Nanobody designs against a Streptomyces antibiotic biosynthesis monooxygenase

The starting design was a nanobody that lay across a helical patch of a Streptomyces antibiotic biosynthesis monooxygenase, touching it with all three CDR loops and part of its framework. The structures and every gain or loss in binding described here were computed, and none was checked by experiment. Residues are numbered sequentially along each chain, not by an antibody scheme.

Target, possibly a single domain of the protein: MTPNQDTTLSAVAFARARRGRAAELGDLLVRLAERSRTEEGCLECRVHRDLADPDLFVCYERWASEEAVARHLAQPHVKQFMDRRMEYLQRDLDVHRLGPAGPATEPEAPGAPARPAPPPARSQT

Starting nanobody: EVQLQESGGGLVQAGGSLRLSCAASGRTSSIYFMGWFRQAPGKEREFVAEINLETGSTYYADSVKGRFTISRDNAKNTVYLQMNSLKPEDTAVYYCAAVVLELGVIRYWGQGTQVTVSS

Backbone model:
């Protein structure tokens, strides 16, 4: 038996290029994704261009573990991109960490209990 | 987790100077960048300046280059924004931001401090 543990981490990043820099930003993001896909623990890393806005790129990543993400972010090429990102971006990256809102691909079984909602984020006071 | 506290905002005449401070507390060793954004009424929040806390490298929005200087005091976990030659269009709420590169890109924001530049 193989337990199905969801230790994966997903993120989506919105990257909006400065006017005139979309080709350069797109190339940088595609090369970053290519290198990321060779890293241990990278399950998916894909770059998309918005079909209506040629300056908007959407990057989707999925990693096997928190450790894999930490190693990725420590890579020199990732830090180099982060250090220079504002030369290419109209505004800073908009990154959202993701979890499933429900079962991802599982067909609904009759009588299965509803999955509990995640707790809301707590403000710091 | 990171908490940020801004200070130093206020009212200043055009051509004047003001210095903002942002003190970080909590897990400060994990902060990679600190910087400033601003938001004028009816406008989107815009980037102003950023400093890499490991290297000291700085980056500025074009609209503030030559007038604003970001600096750091690592012993106090504090960054400063020296704003010179202020213009009425610099009027905004200024937000301190910290970027942590853990489990993704995590940004923390301060509460904001008002800067008002009168003619």
């Amino acid at each position: 038996m193989t337990p199905n543990q969801d230790t994966t981490l997903s993120a989506v990043a919105f990257a909006r290029a400065r006017r005139g820099r979309a080709a350069e930003l797109g190339d940088l993001l595609v090369r970053l994704a290519e290198r990321s896909r060779t890293e241990e623990g990278c399950l998916e890393c894909r770059v998309h261009r918005d079909l209506a806005d040629p300056d908007l790129f959407v990057c989707y990543e999925r990693w096997a573990s928190e450790e894999a993400v930490a190693r990725h972010l420590a890579q020199p090429h990732v830090k180099q991109f982060m250090d220079r990102r504002m030369e290419y971006l109209q505004r800073d990256l908009d990154v959202h960490r993701l979890g499933p809102a429900g079962p991802a691909t599982e067909p609904e079984a009759p009588g299965a209990p509803a999955r509990p909602a995640p707790p809301p984020a707590r403000s710091q006071t | 987790e990171v908490q940020l506290q801004e200070s130093g905002g206020g009212l200043v005449q055009a051509g004047g100077s003001l210095r903002l401070s942002c003190a970080a507390s909590g897990r400060t060793s994990s902060i990679y960048f600190m910087g400033w954004f601003r938001q004028a009424p009816g406008k989107e929040r815009e980037f102003v300046a950023e400093i890499n806390l490991e290297t000291g490298s700085t980056y500025y929005a074009d609209s503030v280059k030559g007038r604003f200087t970001i600096s750091r005091d690592n012993a106090k976990n504090t960054v400063y924004l020296q704003m010179n030659s202020l213009k009425p269009e610099d009027t905004a709420v200024y937000y301190c931001a910290a970027v942590v590169l853990e489990l993704g890109v995590i940004r923390y924001w301060g509460q904001g401090t008002q800067v008002t530049v009168s003619s």

CDR1 and CDR2 met the target's helical stretch from Lys79 to Glu87, while CDR3 reached from Glu66, Leu73 and Met82 to the loop residue Asp92 and the strand residues Val95 and Arg97. In the framework, Phe47 rested on target Met86 and Glu44 paired with target Arg91. Edited positions below belong to the nanobody, and the residues they touched belong to the target. Each design was made from, and compared with, the best so far, called the working design.

The first design was Tyr32Asn + Asn52His. Tyr32 in CDR1 had leaned on Lys79, and both it and Asn52 in CDR2 had hydrogen-bonded to Asp83. The pair was predicted to destabilize the complex greatly, and no reliable pose emerged. Disturbing both partners of Asp83 at once may have been the cause.

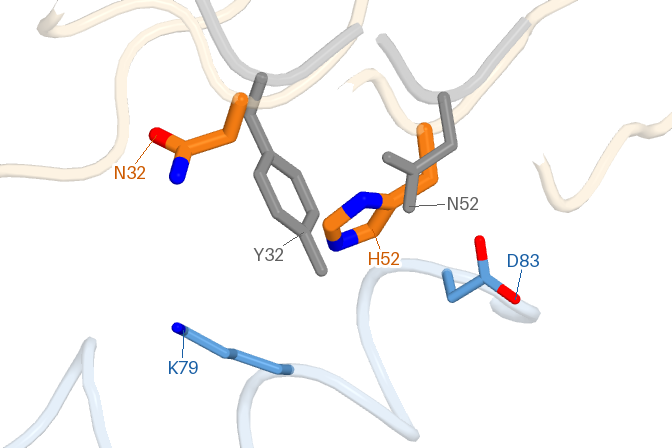
Tyr32Asn + Asn52His near Lys79 and Asp83, with old side chains gray, new ones orange and target residues blue. In every panel, a dashed line is a polar contact in that particular model; only those that persist from model to model count as bonds in the text.

Glu50Asp shortened a CDR2 residue that formed a salt bridge with Arg85 and lay near the like-charged Asp92. It was predicted to be very damaging, leaving the binding position uncertain. Aspartate keeps the charge but is one methylene shorter, so reaching Arg85 probably required glutamate's length.

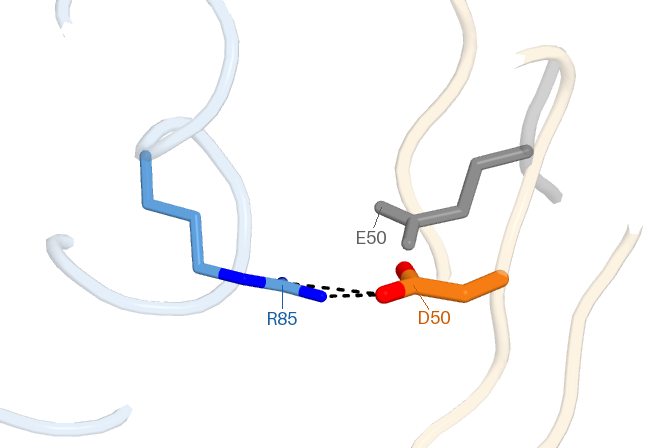
Glu50Asp beside target Arg85.

Glu50Tyr + Gly104Ile changed the same salt-bridging residue and a CDR3 glycine that grazed Val69 and Leu73. Binding was predicted to be severely impaired, with no dependable pose. Tyrosine cannot supply the negative charge for Arg85, and isoleucine may also have crowded or stiffened the loop.

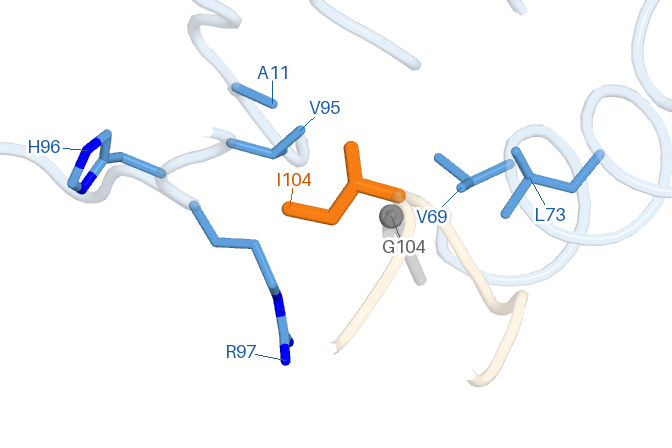
Gly104Ile, overlaid on the earlier pose, among target Val69, Leu73, Val95 and Arg97.

In Phe33Tyr + Leu101Tyr, the CDR1 phenylalanine had packed against Met82, Asp83 and Arg85, and the CDR3 leucine against Leu73 and Met82. The combination was predicted to be harmful. Its placement was too uncertain to read contacts from, but larger, more polar side chains may have fitted poorly around the hydrophobic Met82.

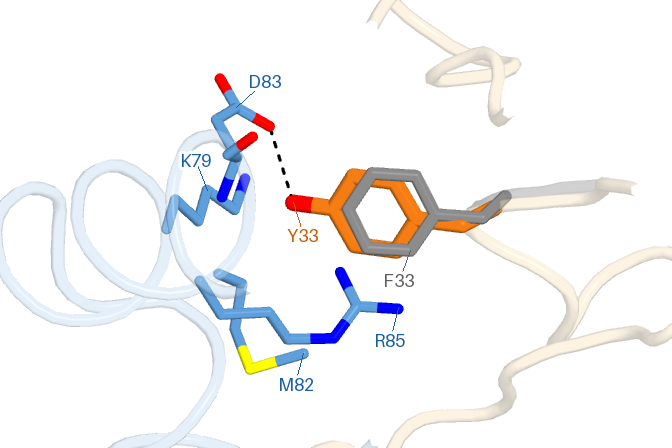
Phe33Tyr with target Lys79, Met82, Asp83 and Arg85.

Phe33Val, on its own, replaced the ring lying against Met82, Asp83 and Arg85. A large loss of stability was predicted, and the complex had no well-defined arrangement. Valine is short and branches next to the backbone, so it may have failed to reach Met82.

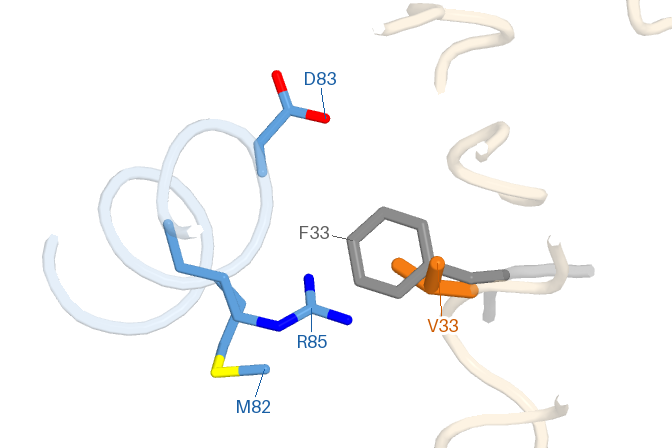
Phe33Val with target Met82, Asp83 and Arg85.

Phe33Thr + Glu50Met altered both that ring and the acid paired with Arg85. This design was predicted to impair binding badly and gave no trustworthy pose. Threonine is shaped like valine, and methionine has length but no charge, so either edit could have been responsible. The starting nanobody remained the working design.

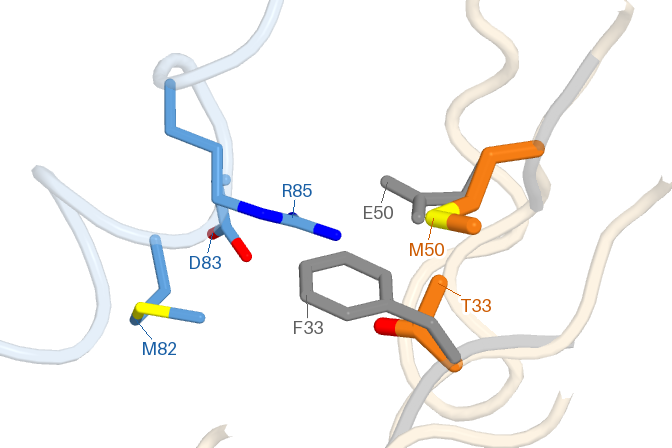
Phe33Thr + Glu50Met, overlaid on the earlier pose, near target Met82, Asp83 and Arg85.

Next came Tyr59Leu + Val105Ile. Tyr59 in CDR2 had packed on Met86 and Glu87 and hydrogen-bonded to the Met86 backbone, while Val105 in CDR3 had contacted Met82 and Val95. The edits were predicted to improve binding, and this became the working design. Leu59 kept the packing without the hydrogen bond, and Ile105 lay against Met82. Aliphatic side chains plausibly suited the two methionines, though neither edit was tested alone.

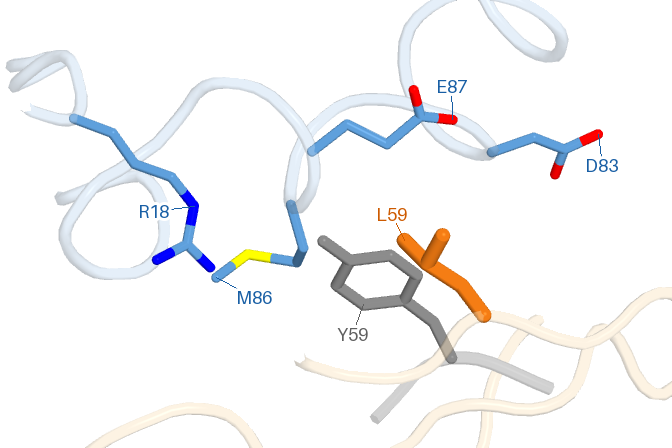
Tyr59Leu with target Arg18, Asp83, Met86 and Glu87.

Glu102Met exchanged a CDR3 acid that only brushed Leu73. It was predicted to be damaging and was dropped. Methionine made the same marginal contact, so the contacts did not explain the loss.

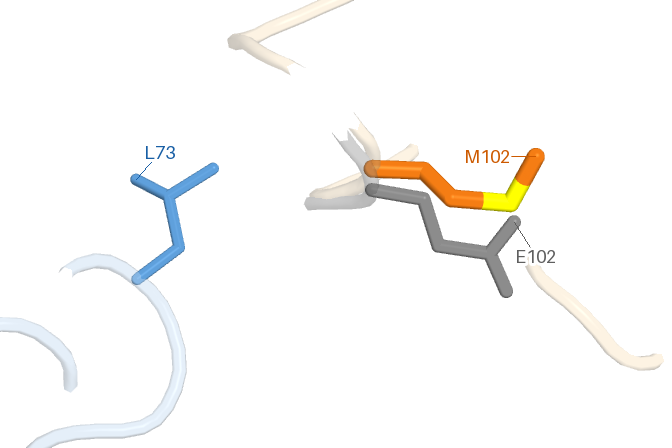
Glu102Met beside target Leu73.

Gly104Arg + Ile105Thr changed neighbors in CDR3: the glycine had been loosely in touch with Val69, Leu73 and Arg97, and the isoleucine had packed on Met82. The prediction was a less stable complex. Arg104 just reached the like-charged Arg97, and Thr105 only skimmed Met82 and Val95. Weaker hydrophobic packing or the added charge may have outweighed the easing of a repulsion between nanobody Arg107 and target Arg85.

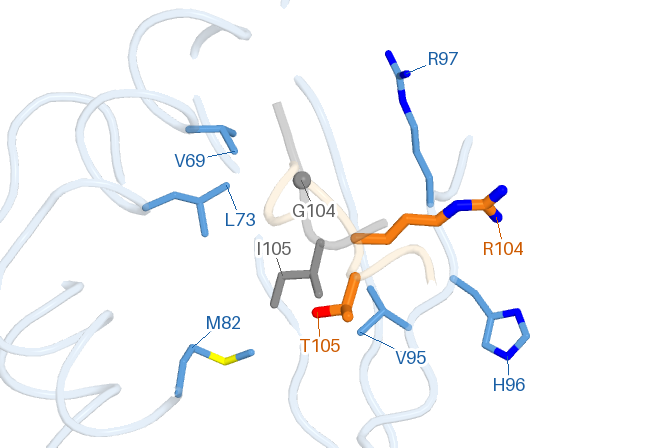
Gly104Arg + Ile105Thr among target Val69, Leu73, Met82, Val95 and Arg97.

Leu59Trp enlarged the side chain resting on Met86 and Glu87. It was predicted to be harmful, so leucine stayed. The tryptophan packed on Asp83 and Arg84 instead, suggesting that it was too bulky for the original spot and gave up the Met86 contact for a more polar surface.

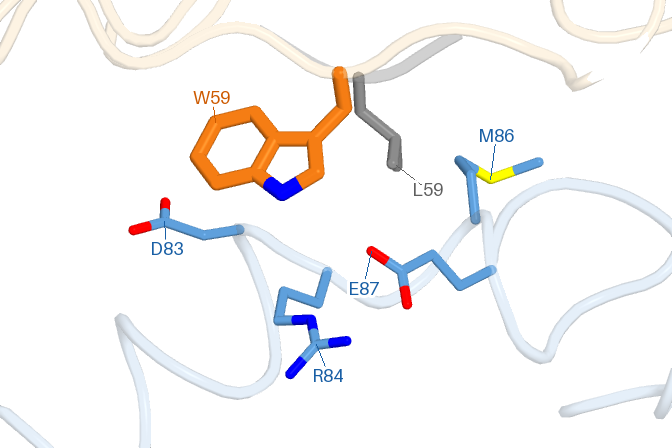
Leu59Trp with target Asp83, Arg84, Met86 and Glu87.

Asn52Thr + Leu101Ile replaced a hydrogen-bond partner of Asp83 and a leucine that by then lightly touched Leu73 and Met82. Together they were predicted to destabilize the complex severely, and no clear pose was found. The shorter threonine may have missed Asp83, though isoleucine's different branching could also have mattered.

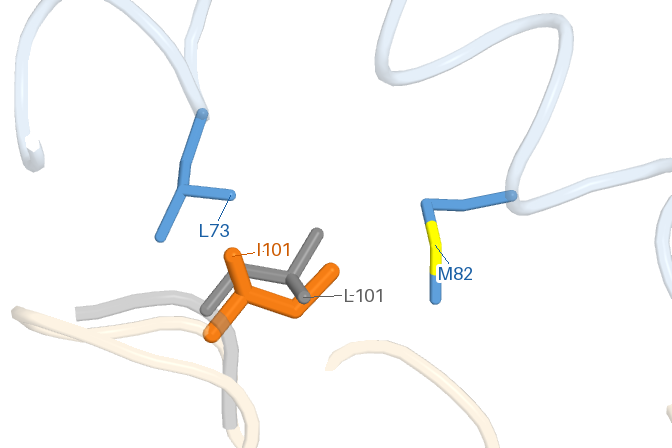
Leu101Ile with target Leu73 and Met82.

Arg107Lys edited a CDR3 residue that packed on Asp92 and formed a salt bridge with it, while sitting close to the like-charged Arg85. The swap was predicted to be advantageous and entered the working design. Lysine kept all these interactions, and nanobody Leu101 settled back onto Met82. The smaller charged group may have fitted better, although the repulsion remained.

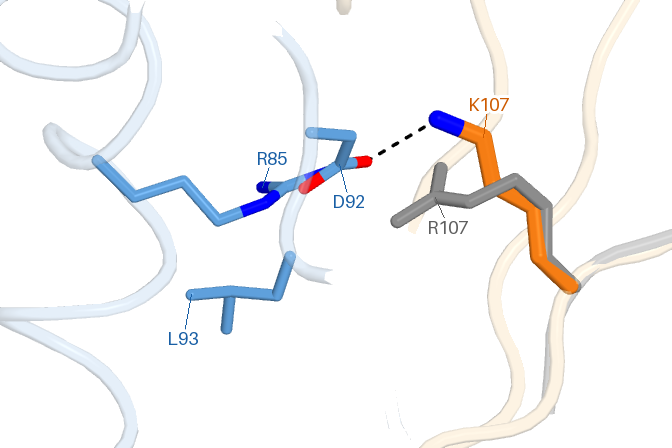
Arg107Lys with target Arg85, Asp92 and Leu93.

In Phe33Leu + Leu103Val, the phenylalanine had been packing on Met82 and Asp83, and the CDR3 leucine had packed on Glu66 and made a backbone hydrogen bond to Arg97. This pair was predicted to stabilize the complex, and both edits were carried forward. Leu33 held on to Met82, whereas Val103 kept only faint contacts. Elsewhere, nanobody Tyr32 packed on and hydrogen-bonded to Asp83, Glu44 gained a hydrogen bond to Gln90, and Glu50 no longer sat close to Asp92, though Ile105 lost packing on Val95. The smaller side chains may have let the nanobody seat itself better, with leucine still long enough to reach Met82.

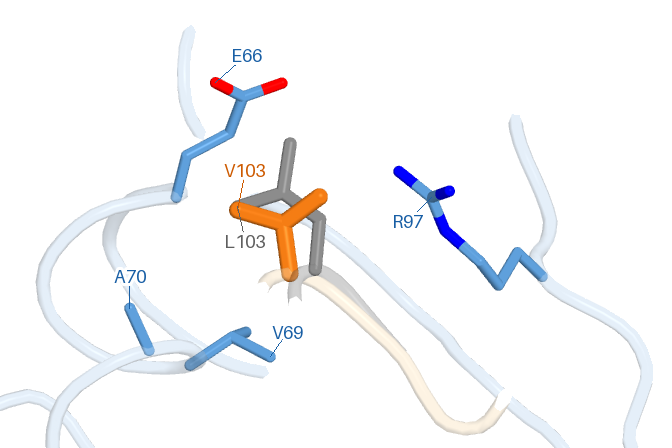
Leu103Val with target Glu66, Val69, Ala70 and Arg97.

Tyr32Met + Leu59Pro replaced the tyrosine that lay on Lys79 and bonded to Asp83, along with the leucine covering Arg84, Met86 and Glu87. The edits were predicted to be highly damaging. Met32 retained only Lys79, and Pro59 hardly touched Asp83. Nanobody Ser57 picked up a hydrogen bond to Asp83, but framework contacts from Phe37 to Met86 and from Glu44 to Gln90 disappeared. The missing tyrosine hydroxyl and proline's short, rigid ring probably both contributed.

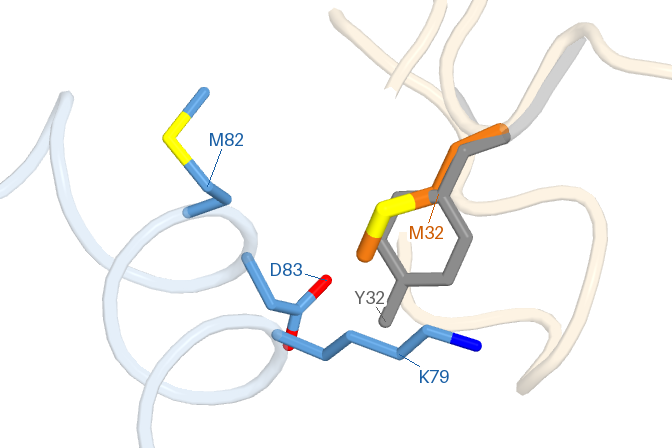
Tyr32Met with target Lys79, Met82 and Asp83.

Asn52Ser + Leu101Arg changed the asparagine bonded to Asp83 and the leucine packed on Met82. Binding was predicted to be much impaired, with the pose unresolved. Serine may have been too short for Asp83, and arginine would bring a charge to a hydrophobic patch near Lys79.

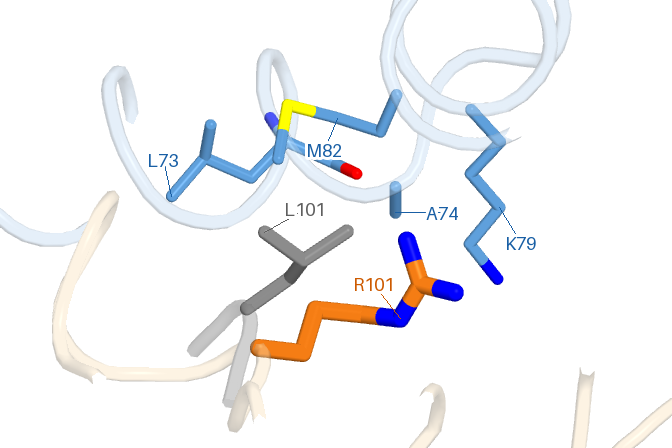
Leu101Arg, overlaid on the earlier pose, with target Leu73, Ala74, Lys79 and Met82.

The best design overall was Phe33Leu + Tyr59Leu + Leu103Val + Val105Ile + Arg107Lys. It was predicted to bind far better than the start, with a confidently modelled interface.

Final nanobody: EVQLQESGGGLVQAGGSLRLSCAASGRTSSIYLMGWFRQAPGKEREFVAEINLETGSTLYADSVKGRFTISRDNAKNTVYLQMNSLKPEDTAVYYCAAVVLEVGIIKYWGQGTQVTVSS

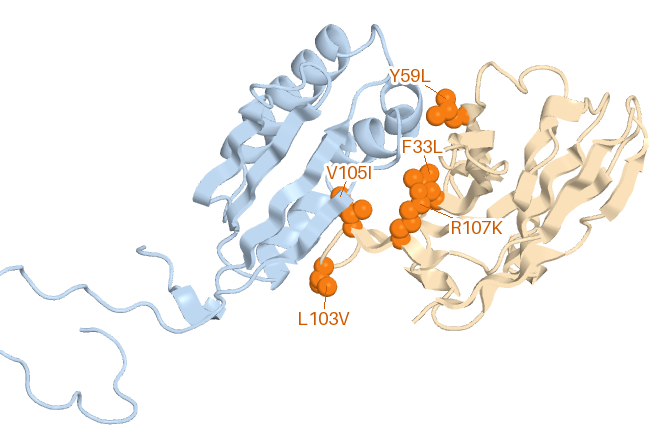
The final complex, with the target pale blue, the nanobody pale orange and side chains that differ from the start as orange spheres.

Against this target, the predictions favored medium-sized hydrophobic side chains over the two methionines: Leu33, Leu101 and Ile105 on Met82, and Leu59 with framework Phe37 and Phe47 on Met86. Around these, they favored Tyr32 and Asn52 as hydrogen-bond partners for Asp83, a full-length Glu50 for Arg85, and lysine over arginine at 107 for Asp92. Nanobody Glu44 and Glu54 added salt bridges to Arg91 and Lys79, although neither position was varied.

The predictions disfavored shortening Glu50, valine at 33, tryptophan at 59 and methionine at 102. On weaker evidence from paired edits, they also argued against removing the charge at 50, replacing Tyr32, Asn52 or Leu101, putting proline at 59 or a large residue at 104, and placing polar or charged side chains at the positions that cover Met82.